Target, a bacterial DUF4276 family protein: MKVLIIPEDQELDRYVLKPVVERLFAELARPARIDVLPEPRLRGSSQALDPQTIAAIVRDNPMTDLFLLIVDRDCDRDAHVSKLAARVAEHPDKLIGCLAVEEVECWLLALSDTLPASWREIREHCDPKERYVEPFLAARGSSSPGRGRKAAMRELAGNWRRLVSRCPEIQELSTRIASWLGAREH

Starting binder, a nanobody numbered sequentially along its chain: QVQLVESGGGLVQAGGSLRLSCAASGITFSRYVMGWYRQAPGKERELVAGILPRGGIAYYADSVKGRFTISRDNAKNTVYLQMNSLKPEDTAVYYCAARDQYSPVGAYWGQGTQVTVSS

The two are predicted to dock like this:
Amino acid sequence: MKVLIIPEDQELDRYVLKPVVERLFAELARPARIDVLPEPRLRGSSQALDPQTIAAIVRDNPMTDLFLLIVDRDCDRDAHVSKLAARVAEHPDKLIGCLAVEEVECWLLALSDTLPASWREIREHCDPKERYVEPFLAARGSSSPGRGRKAAMRELAGNWRRLVSRCPEIQELSTRIASWLGAREH
Amino acid sequence: QVQLVESGGGLVQAGGSLRLSCAASGITFSRYVMGWYRQAPGKERELVAGILPRGGIAYYADSVKGRFTISRDNAKNTVYLQMNSLKPEDTAVYYCAARDQYSPVGAYWGQGTQVTVSS
């Protein structure tokens, strides 16, 4: 089974999204090939939520069984909710959506037992990447791929339950994928 | 038991109007995206319109924009499709759907109501 992640930005988000989705399928005990969309390059939510862009991605990847459209809520909450819902409705058998709160990079912080602010404050901030995540990565002194994201995501192996507890959107995504898998087998 | 019951279909001349209704029971209506889909003979089922659980936020297929209006009344557990300026190509069975906003699966479907637009 082939699964294709459609992020807002492949260059940085891949280092967070791919290992999270791989672990999610492992927790479901379902083998899948998980890849991040190689092309076209997406440069933010306006491209990732564009109806013609998503339709082209679905059309141009006929061997993909499931697309995961994972975008930031980004304090533009009603607009991103409605656009994501519309993309899913346009591709009812192939596309599952997820809104990361408020940005995918917060999933990195959710792995840590040491946080730069209260978890509520981080979840409510409109620019947590700049305010919390980039300083967190800089303090670790990592030069790994994704501006330190690859190295930081090594913490996923021991901290999955903490991540899911702190980020309910991941549990919601898991539930939707499990339901989709069950429907295909029946 | 979940039930979605469509009504308001029928025969109408081109340029006319119809209003479809879908009454829902057995679900927490205010948590679902309500939608209308249609299927003409020999064609695949296609999205017509959807409306988010928070009322007033809707989306439409390009072929019906400006002519059709979706609305919902959460107090009555009912979704509506006002169809104006009907064309022969709007002829189809129209299906009500209740679905999760981010997943294609677990949707509930009505039995459909026939809309026929004569030229």

The site on the target comprises a helical stretch from Asp78 to Glu90, a loop carrying Pro92 and Asp93, a strand from Leu95 to Leu99, and a helix bearing Arg176, Ser179, Trp180 and Ala183. The binder meets it mainly through its CDR2 and CDR3 loops. All structures and binding effects here are computed and would need experiments to confirm them.

Trial 1 puts phenylalanine in place of Tyr59 (CDR2) and valine in place of Tyr102 (CDR3). Tyr59 lies against target Ala85, Ala86 and Ala89. Tyr102 contacts target Leu84, Ala85, Gly97, Leu99 and Arg176, and forms a backbone-to-backbone hydrogen bond with Gly97. The computed effect is detrimental. No reliable pose emerges, possibly because valine cannot fill the ring's largely nonpolar pocket.

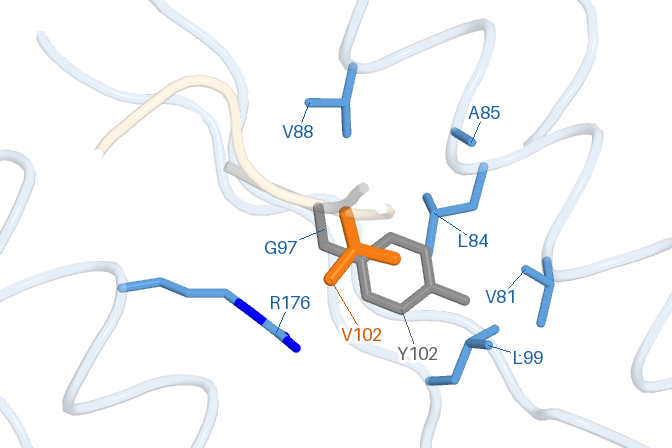
Valine in place of Tyr102 near target Leu84, Gly97 and Leu99, with the old side chain gray, the new orange and the target blue. These views use one predicted model apiece and draw its polar contacts as dashes; the text goes by what most predictions agree on, which may be fewer bonds.

Trial 2 places leucine at 102 and tryptophan in place of CDR3's Arg99, which grazes target Val88, Ala89 and Pro92. Relative to the starting design, predicted binding is far worse. The pose is uncertain; leucine may substitute poorly for a flat ring, or tryptophan may crowd the interface.

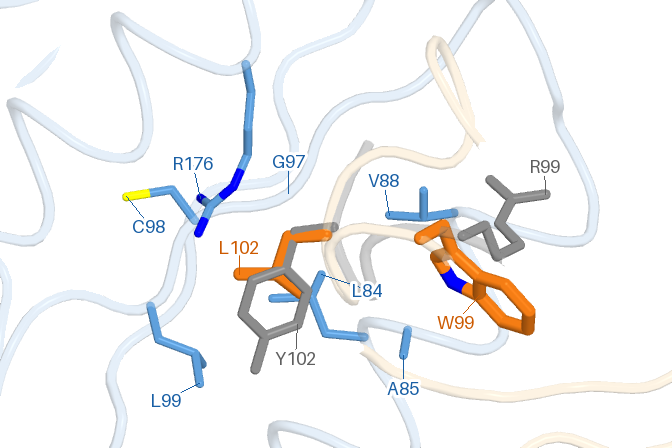
Leu102 and Trp99 with target Leu84, Val88 and Gly97.

Trial 3 combines arginine at 102 with glutamate in place of CDR3's Pro104, which rests on target Pro92, Asp93 and Ile96. Grafting these on is expected to loosen the grip greatly. No dependable pose results, perhaps because each new charge faces a like charge, target Arg176 or Asp93.

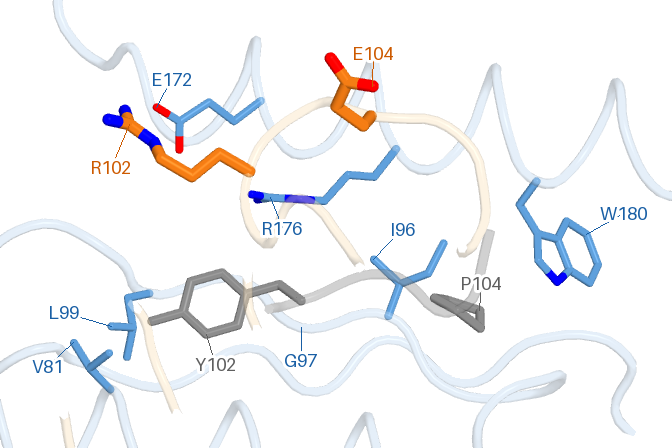
Arg102 and Glu104, laid onto the earlier pose, with target Ile96, Gly97 and Arg176.

Trial 4 puts isoleucine in place of both Tyr102 and CDR3's Val105, which contacts target Ser179 and Trp180. Modelled binding is severely impaired. The placement is unresolved, and since both changes stay hydrophobic, shape may matter as much as greasiness.

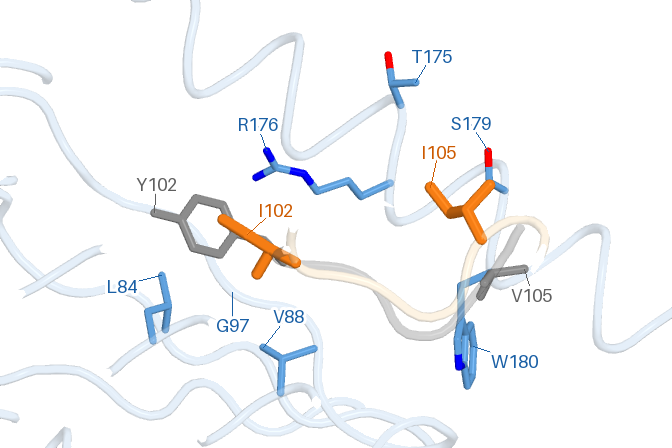
Ile102 and Ile105 with target Leu84, Arg176 and Trp180.

Trial 5 puts histidine at 59 and threonine in place of CDR3's Ser103, which touches target Arg176. The variant is predicted to be inferior. It finds no convincing pose; histidine may be too polar for the target's alanines, or threonine's methyl may crowd the loop.

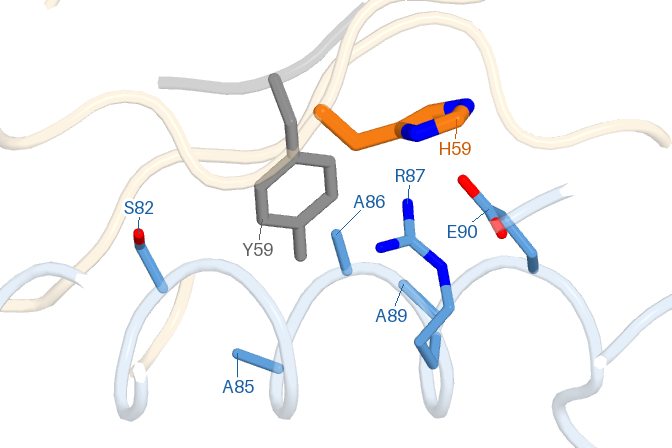
His59, laid onto the earlier pose, with target Ala85, Ala86 and Ala89.

Trial 6 puts lysine in place of CDR2's Arg54, which has no lasting target contact, and methionine in place of the lightly touching Arg99. Against the starting design, still the best so far, computed binding is worse. The pose is unreliable, which these sparse contacts do not explain.

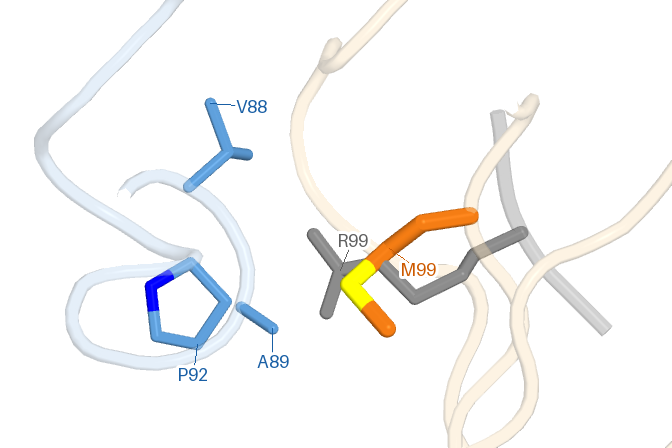
Met99 with target Val88, Ala89 and Pro92.

Trial 7 puts phenylalanine in place of the pocket-bound Tyr102 and leucine in place of CDR2's Ile57, which contacts target Asp78. Together they greatly strengthen the predicted grip, and both are carried forward. Phe102 keeps tyrosine's contacts and backbone bond and adds target Val81. Leu57 adds target Ser82, while Pro104 loses target Asp93. A ring without a hydroxyl plausibly suits the nonpolar pocket, though the two replacements cannot be credited separately.

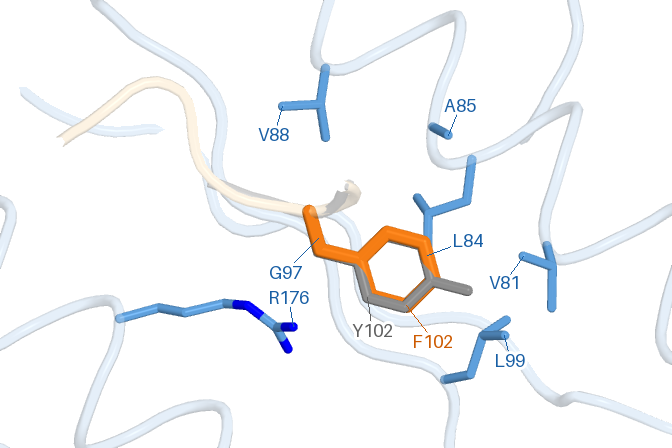
Phe102 with target Val81, Leu84, Gly97 and Leu99.

Trial 8 tests phenylalanine alone in place of Tyr59, over the target's three alanines. Modelled binding improves, and Phe59 is kept. It touches the same alanines, and Pro104 regains target Asp93. Alanine side chains offer a hydroxyl no partner, which probably favors the plain ring. This also points to Val102 as the liability in trial 1.

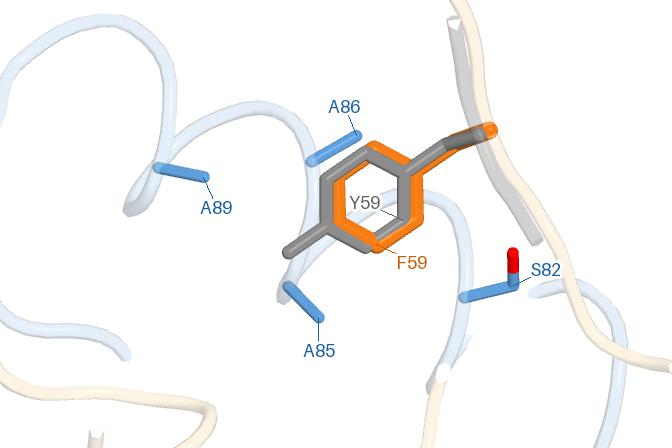
Phe59 with target Ala85, Ala86 and Ala89.

Trial 9 puts phenylalanine in place of CDR2's Leu52, which contacts target Val81 and Ser82, and glutamate in place of Ser103, beside target Arg176. The computed effect is strongly detrimental. No trustworthy pose forms despite the possible charge pairing, so either larger side chain may lack room.

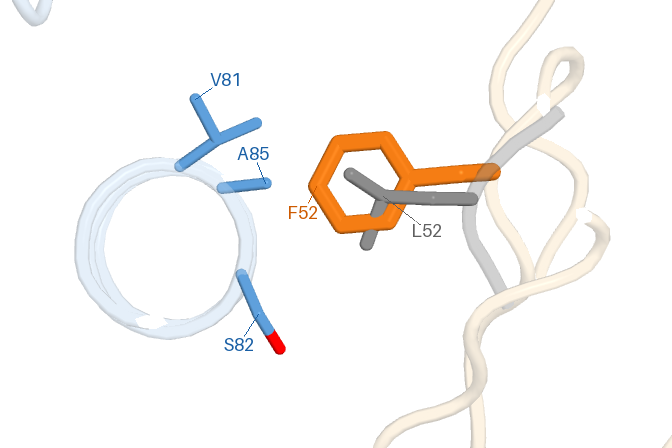
Phe52 with target Val81, Ser82 and Ala85.

Trial 10 puts methionine in place of Phe102 in the pocket and arginine in place of Pro104, against target Pro92 and Asp93. Relative to the best design so far, predicted binding is far worse. The pose is undetermined; losing the ring's flat surface or proline's rigidity could be responsible.

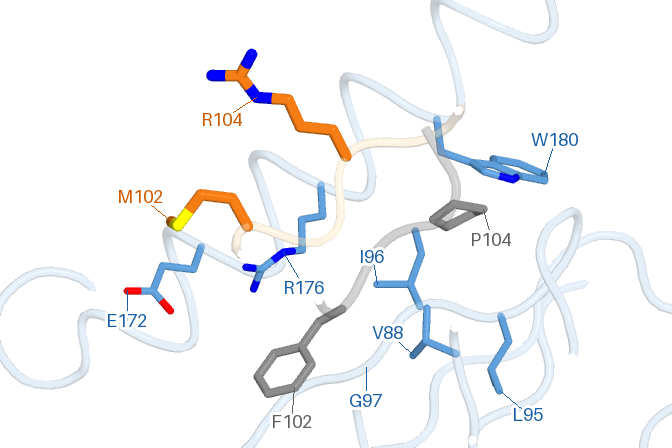
Met102 and Arg104, laid onto the earlier pose, with target Ile96, Gly97 and Arg176.

Trial 11 puts asparagine in place of CDR2's Gly56, which makes no steady contact, and lysine in place of CDR3's Gln101, which brushes target Val81, Ala85, Val88 and Arg176. Adding them tightens the modelled grip, and both are retained. Asn56 just reaches target Asp78, and Lys101 keeps the same light contacts. Such marginal changes leave the gain unexplained.

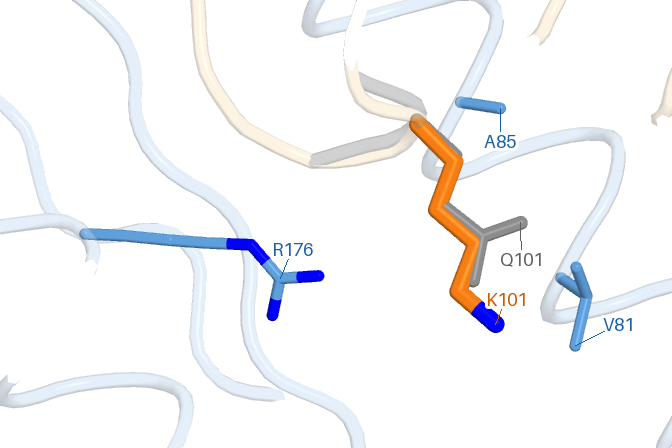
Lys101 with target Val81, Ala85 and Arg176.

Trial 12 puts glycine in place of Phe59, over the target's alanines, and glutamine in place of Phe102, in the pocket. Computed binding is severely impaired. No credible pose remains, probably because both rings' nonpolar packing is lost.

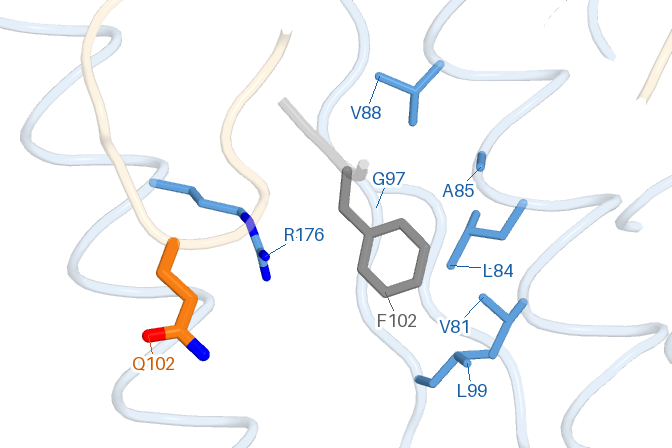
Gln102, laid onto the earlier pose, with target Leu84, Gly97 and Leu99.

Trial 13 puts lysine in place of CDR3's Gly106, which has no persistent target contact. The predicted effect is highly unfavorable. Lysine makes no steady contact either, so the loop may need glycine's backbone freedom to hold its shape.

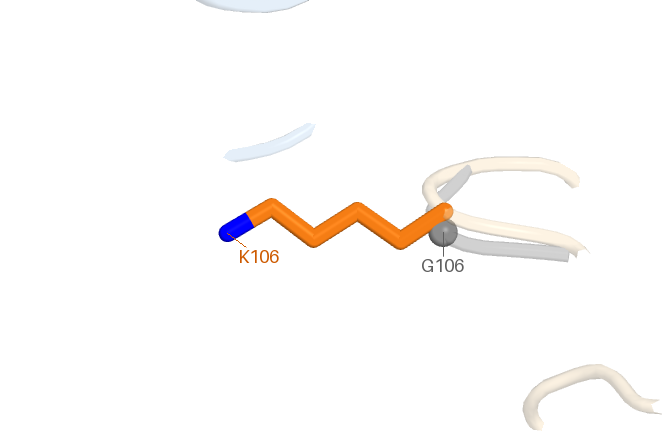
Lys106, with no target residue close enough to be drawn.

Trial 14 returns tyrosine to 59, over the target's alanines, and puts glutamate in place of the lightly touching Lys101. Compared with the best design so far, expected binding is worse. Both positions keep their contacts, and Pro104 gains target Leu95. Judging from trial 8, the restored hydroxyl could account for the loss, leaving glutamate's role unclear.

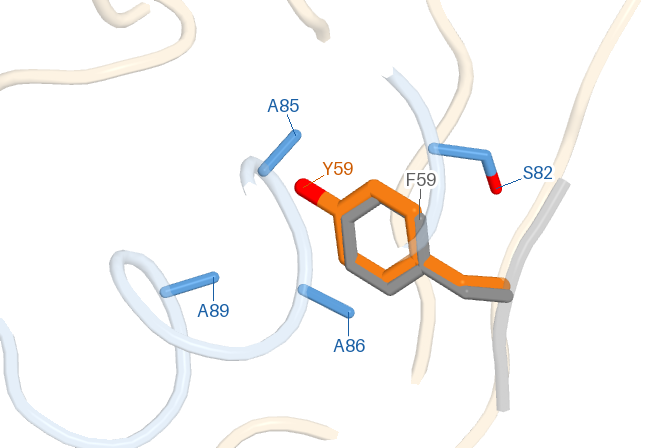
Tyr59 with target Ala85, Ala86 and Ala89.

Trial 15 puts serine in place of CDR2's Ala58, which skims target Ser82, and tyrosine in place of Val105, now against target Ser179, Trp180 and Ala183. Grafting them on greatly loosens the predicted grip. Both keep their partners, and Pro104 gains target Ile96. The contacts do not explain the drop, though tyrosine may be too bulky here.

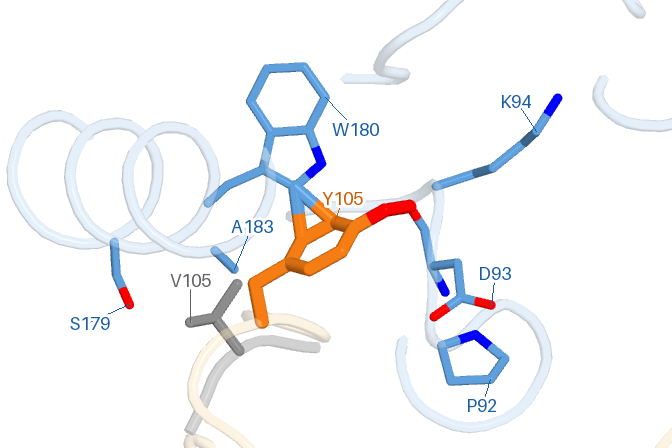
Tyr105 with target Ser179, Trp180 and Ala183.

The best design overall comes from trial 11. It carries Asn56, Leu57, Phe59, Lys101 and Phe102, has a confidently modelled interface, and is predicted to bind far better than the starting design.

Final sequence: QVQLVESGGGLVQAGGSLRLSCAASGITFSRYVMGWYRQAPGKERELVAGILPRGNLAFYADSVKGRFTISRDNAKNTVYLQMNSLKPEDTAVYYCAARDKFSPVGAYWGQGTQVTVSS

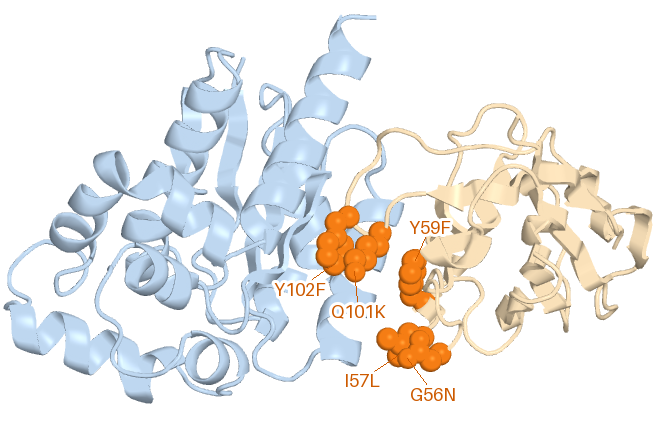
The final complex, with the target pale blue, the binder pale orange and the changed side chains as orange spheres.

The predictions favor two plain aromatic rings on the binder: Phe102 in the pocket lined by target Val81, Leu84, Ala85 and Leu99, with its backbone bonded to Gly97, and Phe59 over target Ala85, Ala86 and Ala89. Around them, binder Leu52 and Leu57 cover the target's Asp78 to Ser82 stretch, Asp100 forms a salt bridge with target Arg176, and framework Tyr37 and Leu47 meet target Ala89. Asn56 and Lys101 are favored as a pair.

The predictions also favor keeping the end of CDR3 compact, with Ser103, Pro104, Val105 and Gly106. They argue against a hydroxyl on the ring at 59, lysine at 106, nonaromatic residues at 102, and larger or charged residues at 103 to 105, although those last two conclusions rest on paired replacements.